Nanobody design against the PhnA N-terminal domain

The target is a bacterial protein containing the PhnA N-terminal proteobacterial domain.

Target sequence: MAKGREKHQARLDAIGLLGKDLARRADKKCELCEGKGDLRPYDTAPDEEPSLDTIALFCADCRARLDGRDDPPETLRFLEIAIWNEHPPVQSSARTLIRRVDAPWARAALDML

Starting nanobody (numbered sequentially, as is the target): QVQLVESGGGLVQAGASLRLSCAASGSLVGSINSIFGWYRQAPGKQRELVAAISGGTDNTNYADSVKGRFTISRDRAKNMVYLQMNSLKPEDTAVYYCNFKVLIGRYIKSSWGQGTQVTVSS

Predicted complex (target, then binder):
Amino acid sequence: MAKGREKHQARLDAIGLLGKDLARRADKKCELCEGKGDLRPYDTAPDEEPSLDTIALFCADCRARLDGRDDPPETLRFLEIAIWNEHPPVQSSARTLIRRVDAPWARAALDML
Amino acid sequence: QVQLVESGGGLVQAGASLRLSCAASGSLVGSINSIFGWYRQAPGKQRELVAAISGGTDNTNYADSVKGRFTISRDRAKNMVYLQMNSLKPEDTAVYYCNFKVLIGRYIKSSWGQGTQVTVSS
Repeated sequence: MAKGREKHQARLDAIGLLGKDLARRADKKCELCEGKGDLRPYDTAPDEEPSLDTIALFCADCRARLDGRDDPPETLRFLEIAIWNEHPPVQSSARTLIRRVDAPWARAALDML
Repeated sequence: QVQLVESGGGLVQAGASLRLSCAASGSLVGSINSIFGWYRQAPGKQRELVAAISGGTDNTNYADSVKGRFTISRDRAKNMVYLQMNSLKPEDTAVYYCNFKVLIGRYIKSSWGQGTQVTVSS
């Protein structure tokens, strides 16, 4: 529907207005893994107003991981730290990812929560 | 490199209090994408997390066995991390280790202290 498309574009525009604040918070790095490749805002709470409490800056790899790409557990050790991140969209994303990891280190990290 | 030095361990009676200190030094100690932890290891047991504090917000978490009795805290100006241990039990007897984990690029660098002995007699 045309109304749904306009609502989607308005949301993208609102997210775009956060860009400078997101880059500053993230220190121009992926907020999950500190990688620098193709950083883009990621919408972790589509049912809420876009804000620094719902939007995070993630690299292409971390966006792909959240979208279902199955990466080797040994490449995901950064999640041990990220599950403690102070920013809700980063913390929730990290916790989502680590629960998918079948490895002793991930189970140990989850036991600490 | 991050160096960690624990102090404050000792022999105490059940019900007593102790405060452990961890002096942290090194260029990465101030990183927001980091975590300090206190771990403990009793003879014949695996090392277990006791308490943790995030580098960014000072958010804390505790093992169930110590909730309400232990408090982790941080003095950022002095680069100190503390574990206040109240209502100590013989079961708390262990070597206590300070740990620092920091995210560097895509992997974690982990640093450990030498450990400090805590013995709680009945």

All structures here are computed, and every statement about binding rests on a prediction rather than a measurement.

Candidate 1. L103F and I108L alter two hydrophobic residues in the nanobody's CDR3. The baseline, meaning the best design so far, is the starting sequence, which has no reliable pose and so no assignable contacts. The pair is predicted to impair binding. The variant's placement is also uncertain, leaving no structural explanation.

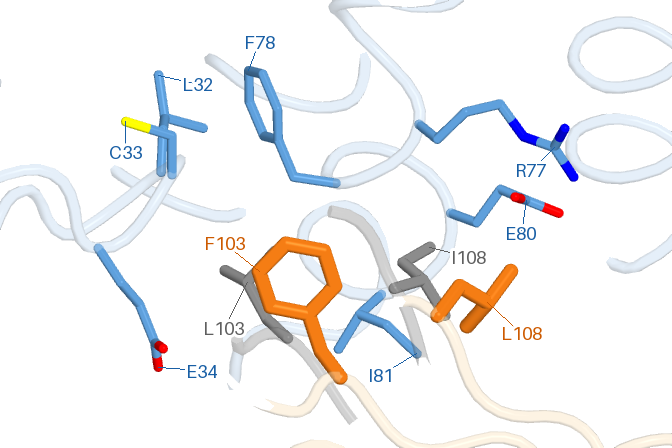
L103F and I108L near target C33, E34, F78 and I81, with old side chains gray, new ones orange and target residues blue. Only one of the repeated predictions is pictured each time, with dashes for its possible hydrogen bonds; the text follows the consensus of the predictions, so the two can differ.

Candidate 2. G56V in CDR2 and I104F in CDR3 add bulk at positions with no established contacts. They are predicted to destabilize the complex, and no dependable pose emerges to show which is responsible.

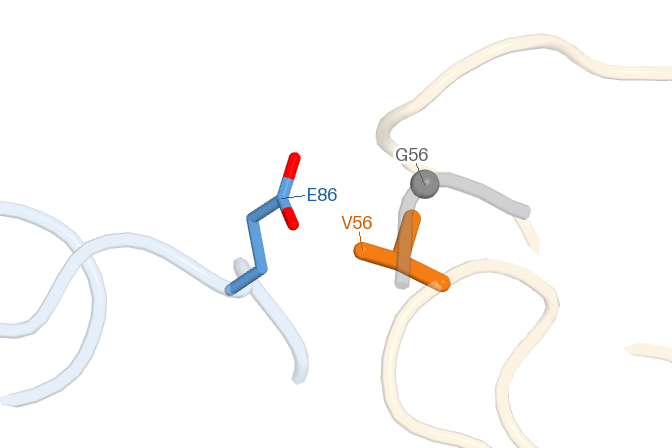
G56V shown with target E86.

Candidate 3. S54T adds a methyl group and N61D a negative charge, both in CDR2, where neither original residue has a known partner. Predicted binding is impaired. The nanobody still has no settled position, so the cause is unclear.

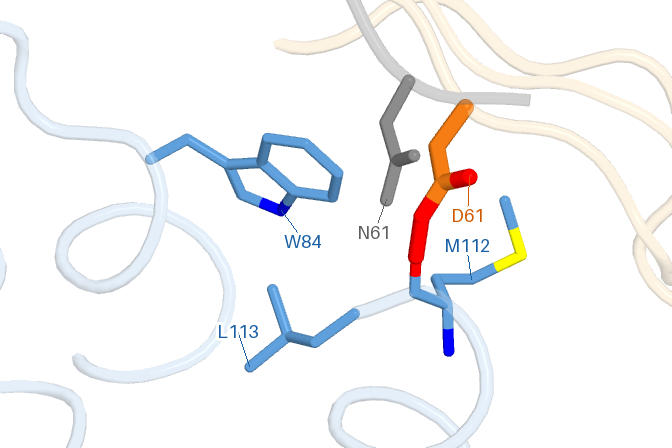
N61D beside target W84, M112 and L113.

Candidate 4. I35V shortens a CDR1 side chain, while R106K exchanges one positive residue for another in CDR3. Neither has defined contacts beforehand. Predicted binding is essentially unchanged, the pose remains unresolved, and the substitutions are not kept.

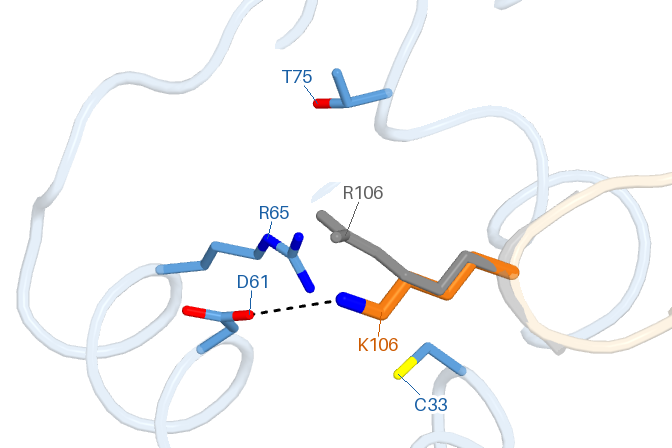
R106K with target C33, D61, R65 and T75.

Candidate 5. At the same two positions, I35G removes the side chain and R106I replaces a charge with a branched hydrocarbon. This is predicted to impair binding. With no trustworthy pose on either side, contacts cannot explain the loss.

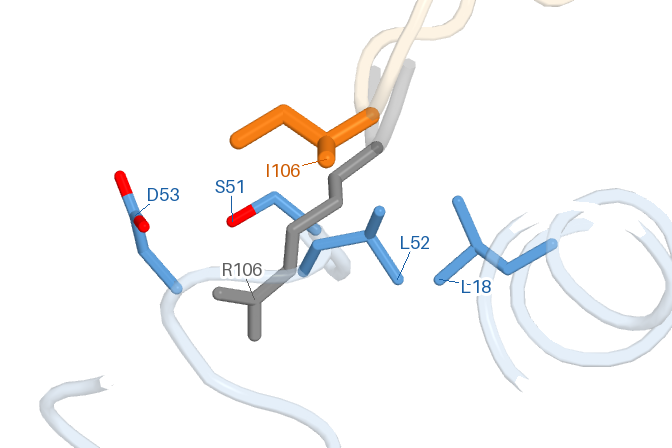
R106I with target L18, S51, L52 and D53, the old binder laid onto the new pose.

Candidate 6. I35V is paired with N59A, which trims a polar CDR2 residue of unknown contacts. The combination is predicted to improve binding and becomes the baseline. A defined pose appears, with V35 against target I81 and W84, and A59 also against W84. Small nonpolar side chains plausibly let this hydrophobic patch sit close. I35V brought no gain alongside R106K, so N59A or the pairing may matter, but neither substitution is tested alone.

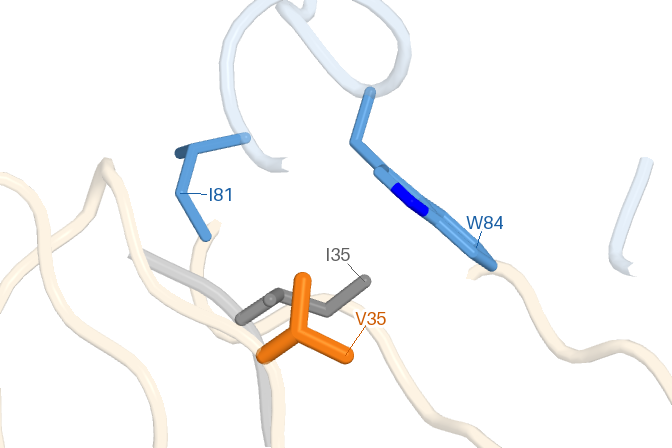
I35V next to target I81 and W84.

Candidate 7. G105N and I108V both fall in CDR3. G105 makes a backbone hydrogen bond to target E34, and I108 rests on target R77, F78 and I81. A large improvement in binding is predicted, and both are carried forward. N105 only grazes target C33, E34 and G35, V108 retains just R77, and the nanobody's N61 loses a hydrogen bond to the backbone of target L113. These thinner contacts do not explain the gain. Asparagine may restrain the loop, or valine may fit the helical surface more easily.

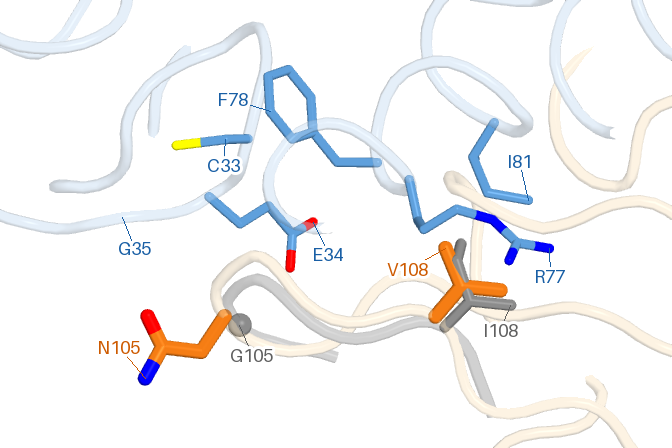
G105N and I108V with target C33, E34, G35, R77, F78 and I81.

Candidate 8. N105D puts a charge on the residue that brushes target C33, E34 and G35, and V108I restores isoleucine where valine meets target R77. The complex is predicted to be strongly destabilized, so the baseline stands. D105 keeps the same light contacts, I108 lies against target E80 and I81, and the nanobody's N61 regains its bond to L113. Repulsion between D105 and E34 is a plausible cause, although isoleucine at 108, also present in the poorer earlier designs, may contribute.

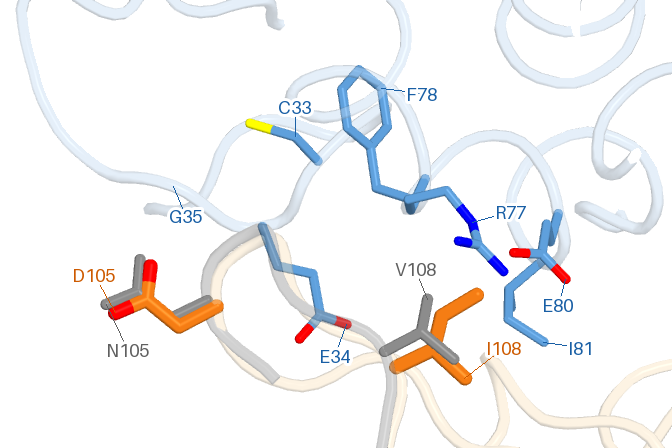
N105D and V108I with target C33, E34, G35, R77, E80 and I81.

Candidate 9. I32R in CDR1 and T57D in CDR2 both face target E86, which I32 skims and T57 contacts more fully. They are predicted to stabilize the complex and enter the baseline. R32 forms a salt bridge with E86, D57 stays against it, and the nanobody's V108 moves from target R77 to I81. The new charge pair is the likeliest benefit, since an aspartate beside a glutamate offers no obvious advantage, but the effects are not separated.

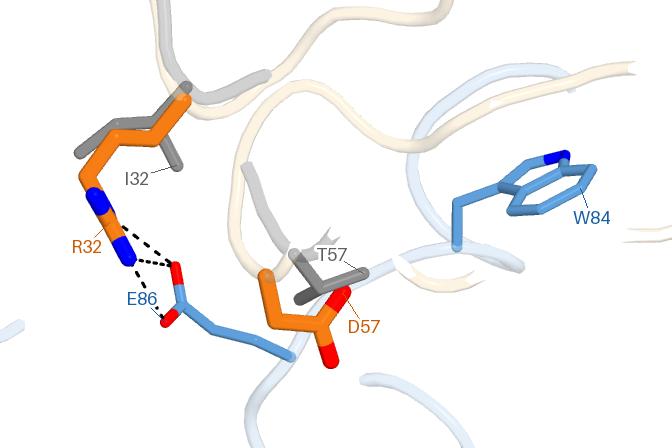
I32R and T57D near target W84 and E86.

Candidate 10. G30N changes a CDR1 residue with no lasting target contact. R106K changes one that leans on target C33 and shares a backbone-to-backbone hydrogen bond with it. The prediction for binding hardly moves, and neither is adopted. N30 finds no steady partner, while K106 preserves both interactions and also reaches target G35. A bond between backbones does not need arginine's side chain, which probably explains the tolerance.

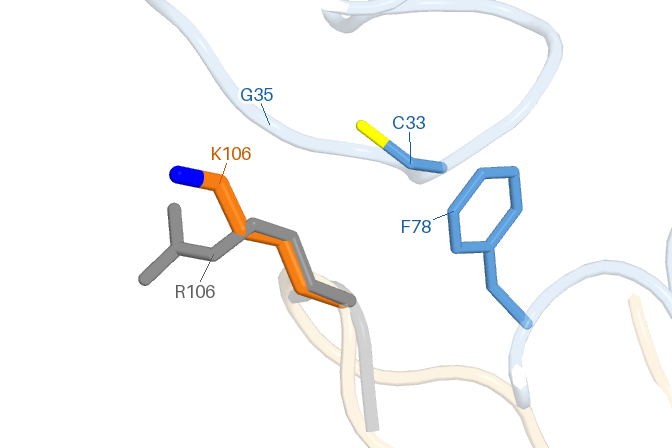
R106K beside target C33, G35 and F78.

Candidate 11. R32V removes the arginine paired with target E86, and V108W puts a large ring where valine touches target I81. Together they are predicted to impair binding severely, and the model no longer places the nanobody reliably. Valine cannot form the salt bridge, and tryptophan may crowd the helix around I81. Either could account for the loss.

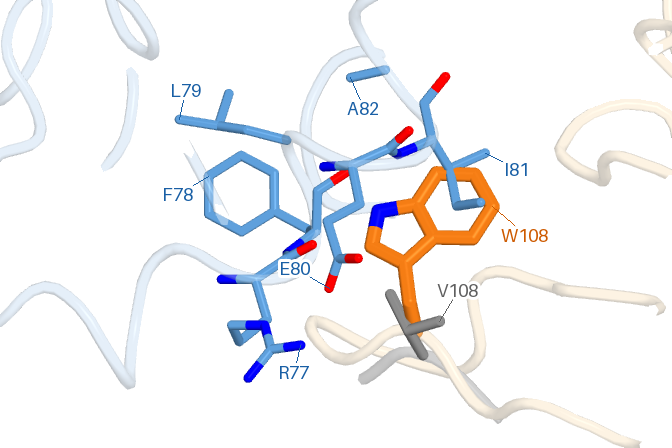
V108W with target residues R77 to A82, the variant laid onto the earlier design's pose.

Candidate 12. T60Y and N61S are neighbours in CDR2. T60 lightly touches target W84, while N61 lies against target M112 and L113 and hydrogen-bonds to the M112 backbone. Predicted stability stays about level, and the baseline is retained. Y60 still only skims W84. S61 keeps the hydrogen bond and the M112 contact, trading L113 for W84, and the nanobody's A59 settles against W84 again. A small polar donor seems sufficient at 61.

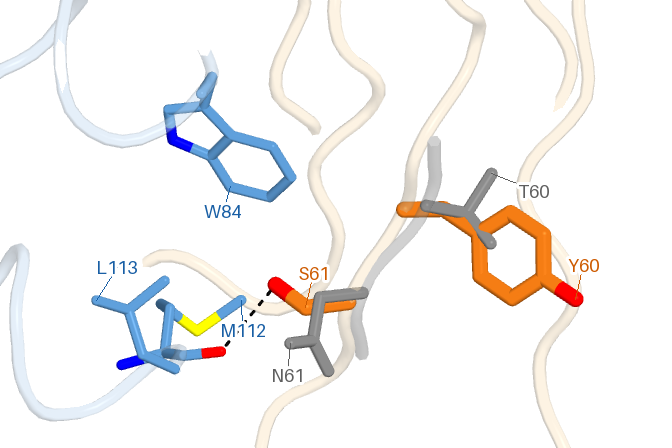
T60Y and N61S with target W84, M112 and L113.

Candidate 13. K101E reverses a CDR3 charge at the fringe of target E80 and I81, and I104V shortens a residue just touching target E34. The pair is predicted to destabilize the complex sharply, and no dependable pose survives. Glutamate near E80 could replace attraction with repulsion, making even a marginal contact costly, though I104V cannot be ruled out.

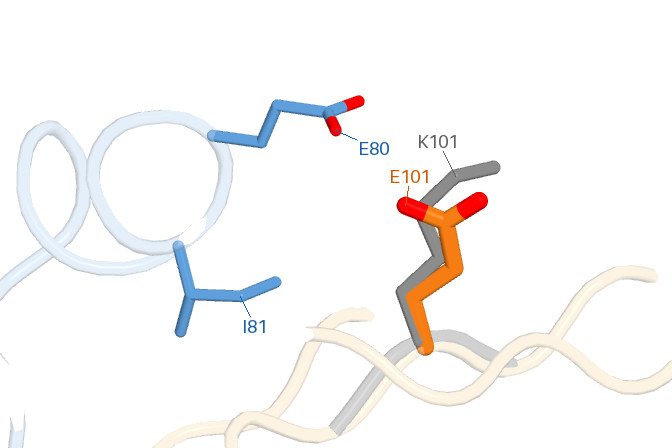
K101E near target E80 and I81, the variant laid onto the earlier design's pose.

Candidate 14. N33F, S54N and L103K span all three CDRs. N33 hydrogen-bonds to target E34, S54 sits against target W84, and L103 nestles among target C33, E34, F78 and I81. Binding is predicted to be greatly impaired, and the pose becomes uncertain. Phenylalanine cannot supply the side-chain hydrogen bond, asparagine may crowd W84, and lysine brings charge into a largely nonpolar site. Their individual shares are unknown.

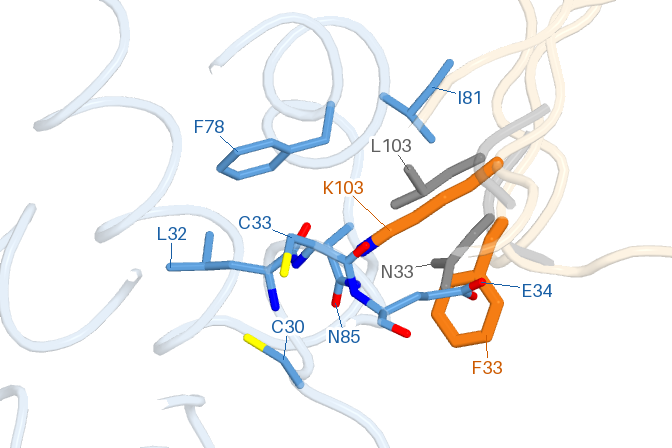
N33F and L103K with target C33, E34, F78, I81 and N85, the variant laid onto the earlier design's pose.

Candidate 15. R32L replaces the salt-bridge partner of target E86, and A52G removes a CDR2 methyl group that rests on target W84. The model predicts a much less stable complex. The nanobody shifts, leaving its L32 grazing target D67 and G52 without a steady contact. Its V35 loses target W84, and its L103 loses target I81. Giving up a charge pair and a hydrophobic contact together probably loosens the whole arrangement.

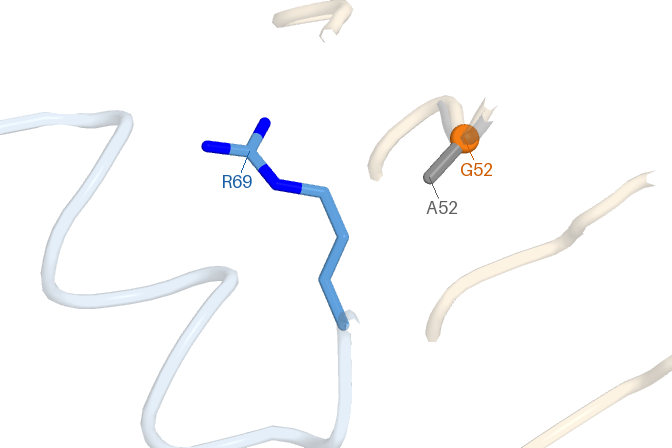
A52G with target R69, the old binder laid onto the new pose.

Candidate 16. V35I, G56H and L103Y each enlarge a residue. V35 contacts target I81 and W84, G56 just reaches target E86, and L103 lies among target C33, E34, F78 and I81. Predicted binding suffers heavily, and the placement is no longer reliable. Crowding at the hydrophobic patch is a reasonable inference, consistent with the absence of a clear pose in the early I35 designs, but histidine at 56 may also interfere.

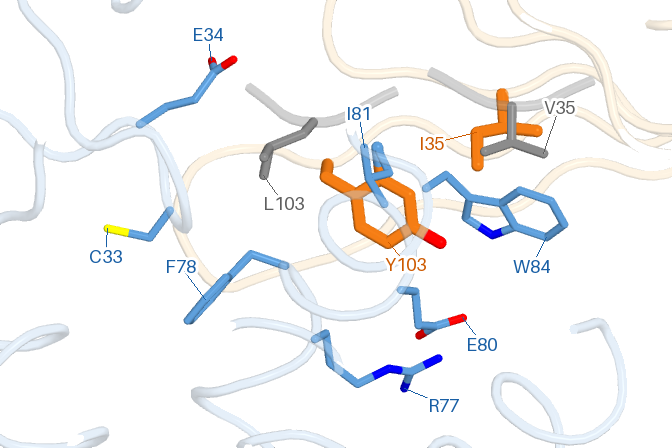
V35I and L103Y with target C33, E34, F78, I81 and W84.

Candidate 17. A52Y and D57Y introduce aromatic rings in CDR2, where A52 meets target W84 and D57 meets target E86. They are predicted to impair binding and are discarded. Y52 touches both W84 and target M112, while Y57 keeps E86 and adds a hydrogen bond to target Q91. The added contacts do not explain the decline, though accommodating the rings may strain the fit.

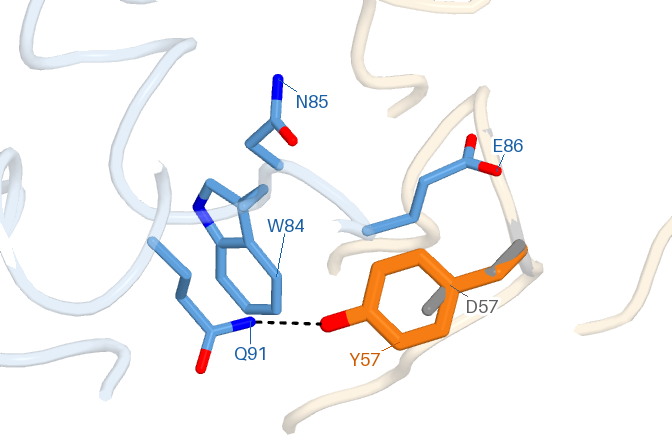
D57Y with target W84, N85, E86 and Q91.

Candidate 18. L28D and S31R in CDR1 accompany K109Y in CDR3, all replacing residues without steady target contacts. The set is predicted to improve binding and is kept. R31 forms a salt bridge with target E34, despite lying near the like charge of target K29, and the nanobody's N105 gains a backbone hydrogen bond to E34. D28 and Y109 still have no steady partners. S31R is therefore the most plausible contributor, though it is not isolated.

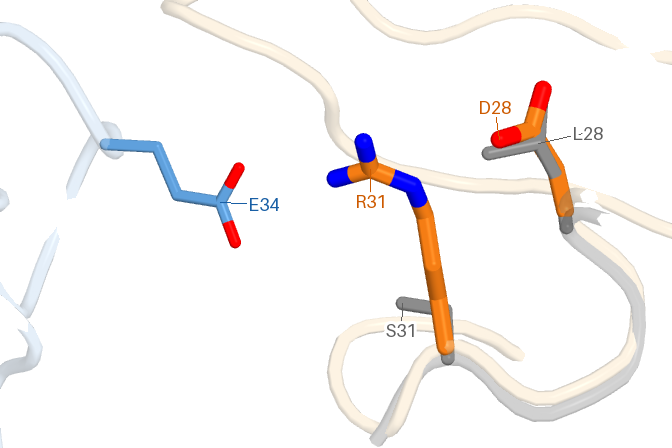
L28D and S31R shown with target E34.

Candidate 18 is the best design overall, with a confidently modelled interface and a large predicted improvement in binding over the start. It carries L28D, S31R, I32R, I35V, T57D, N59A, G105N, I108V and K109Y.

Final nanobody: QVQLVESGGGLVQAGASLRLSCAASGSDVGRRNSVFGWYRQAPGKQRELVAAISGGDDATNYADSVKGRFTISRDRAKNMVYLQMNSLKPEDTAVYYCNFKVLINRYVYSSWGQGTQVTVSS

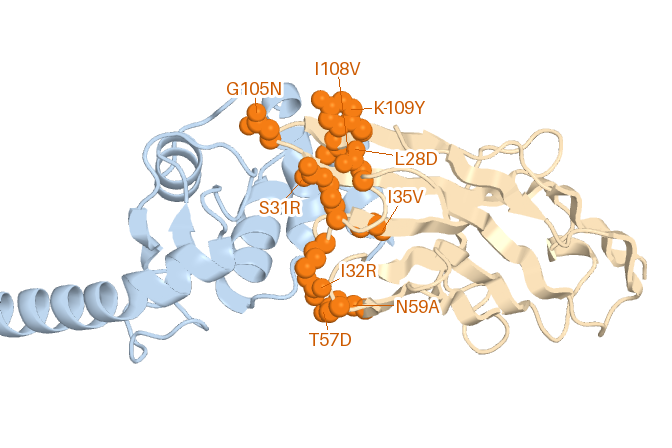
The final complex, with the target pale blue, the binder pale orange and side chains that differ from the start as orange spheres.

The predictions favor compact nonpolar side chains over the target's F78, I81 and W84. The nanobody's V35 bridges I81 and W84, A52 rests on W84, V108 meets I81, and L103 spans F78, I81 and the C33–E34 loop. Around this center, they favor positive or hydrogen-bonding partners for the target's glutamates: R32 for E86, and R31, N33 and N105 for E34. The nanobody's R106 pairs its backbone with target C33, and lysine appears to serve equally. At the target's C terminus, framework L49 covers M112 and N61 bonds to the backbones of M112 and L113, with serine a tolerated alternative at 61.

The predictions disfavor acidic residues at nanobody positions 101 and 105, near target E80 and E34, although D57 is tolerated beside E86. They also disfavor hydrophobic replacements for R32, lysine or aromatic rings at 103, bulk at 108, and either glycine or tyrosine at 52. All of these preferences are inferred from combined substitutions. Additional contacts alone do not reliably improve predicted binding, and close fit with complementary charge appears the better guide.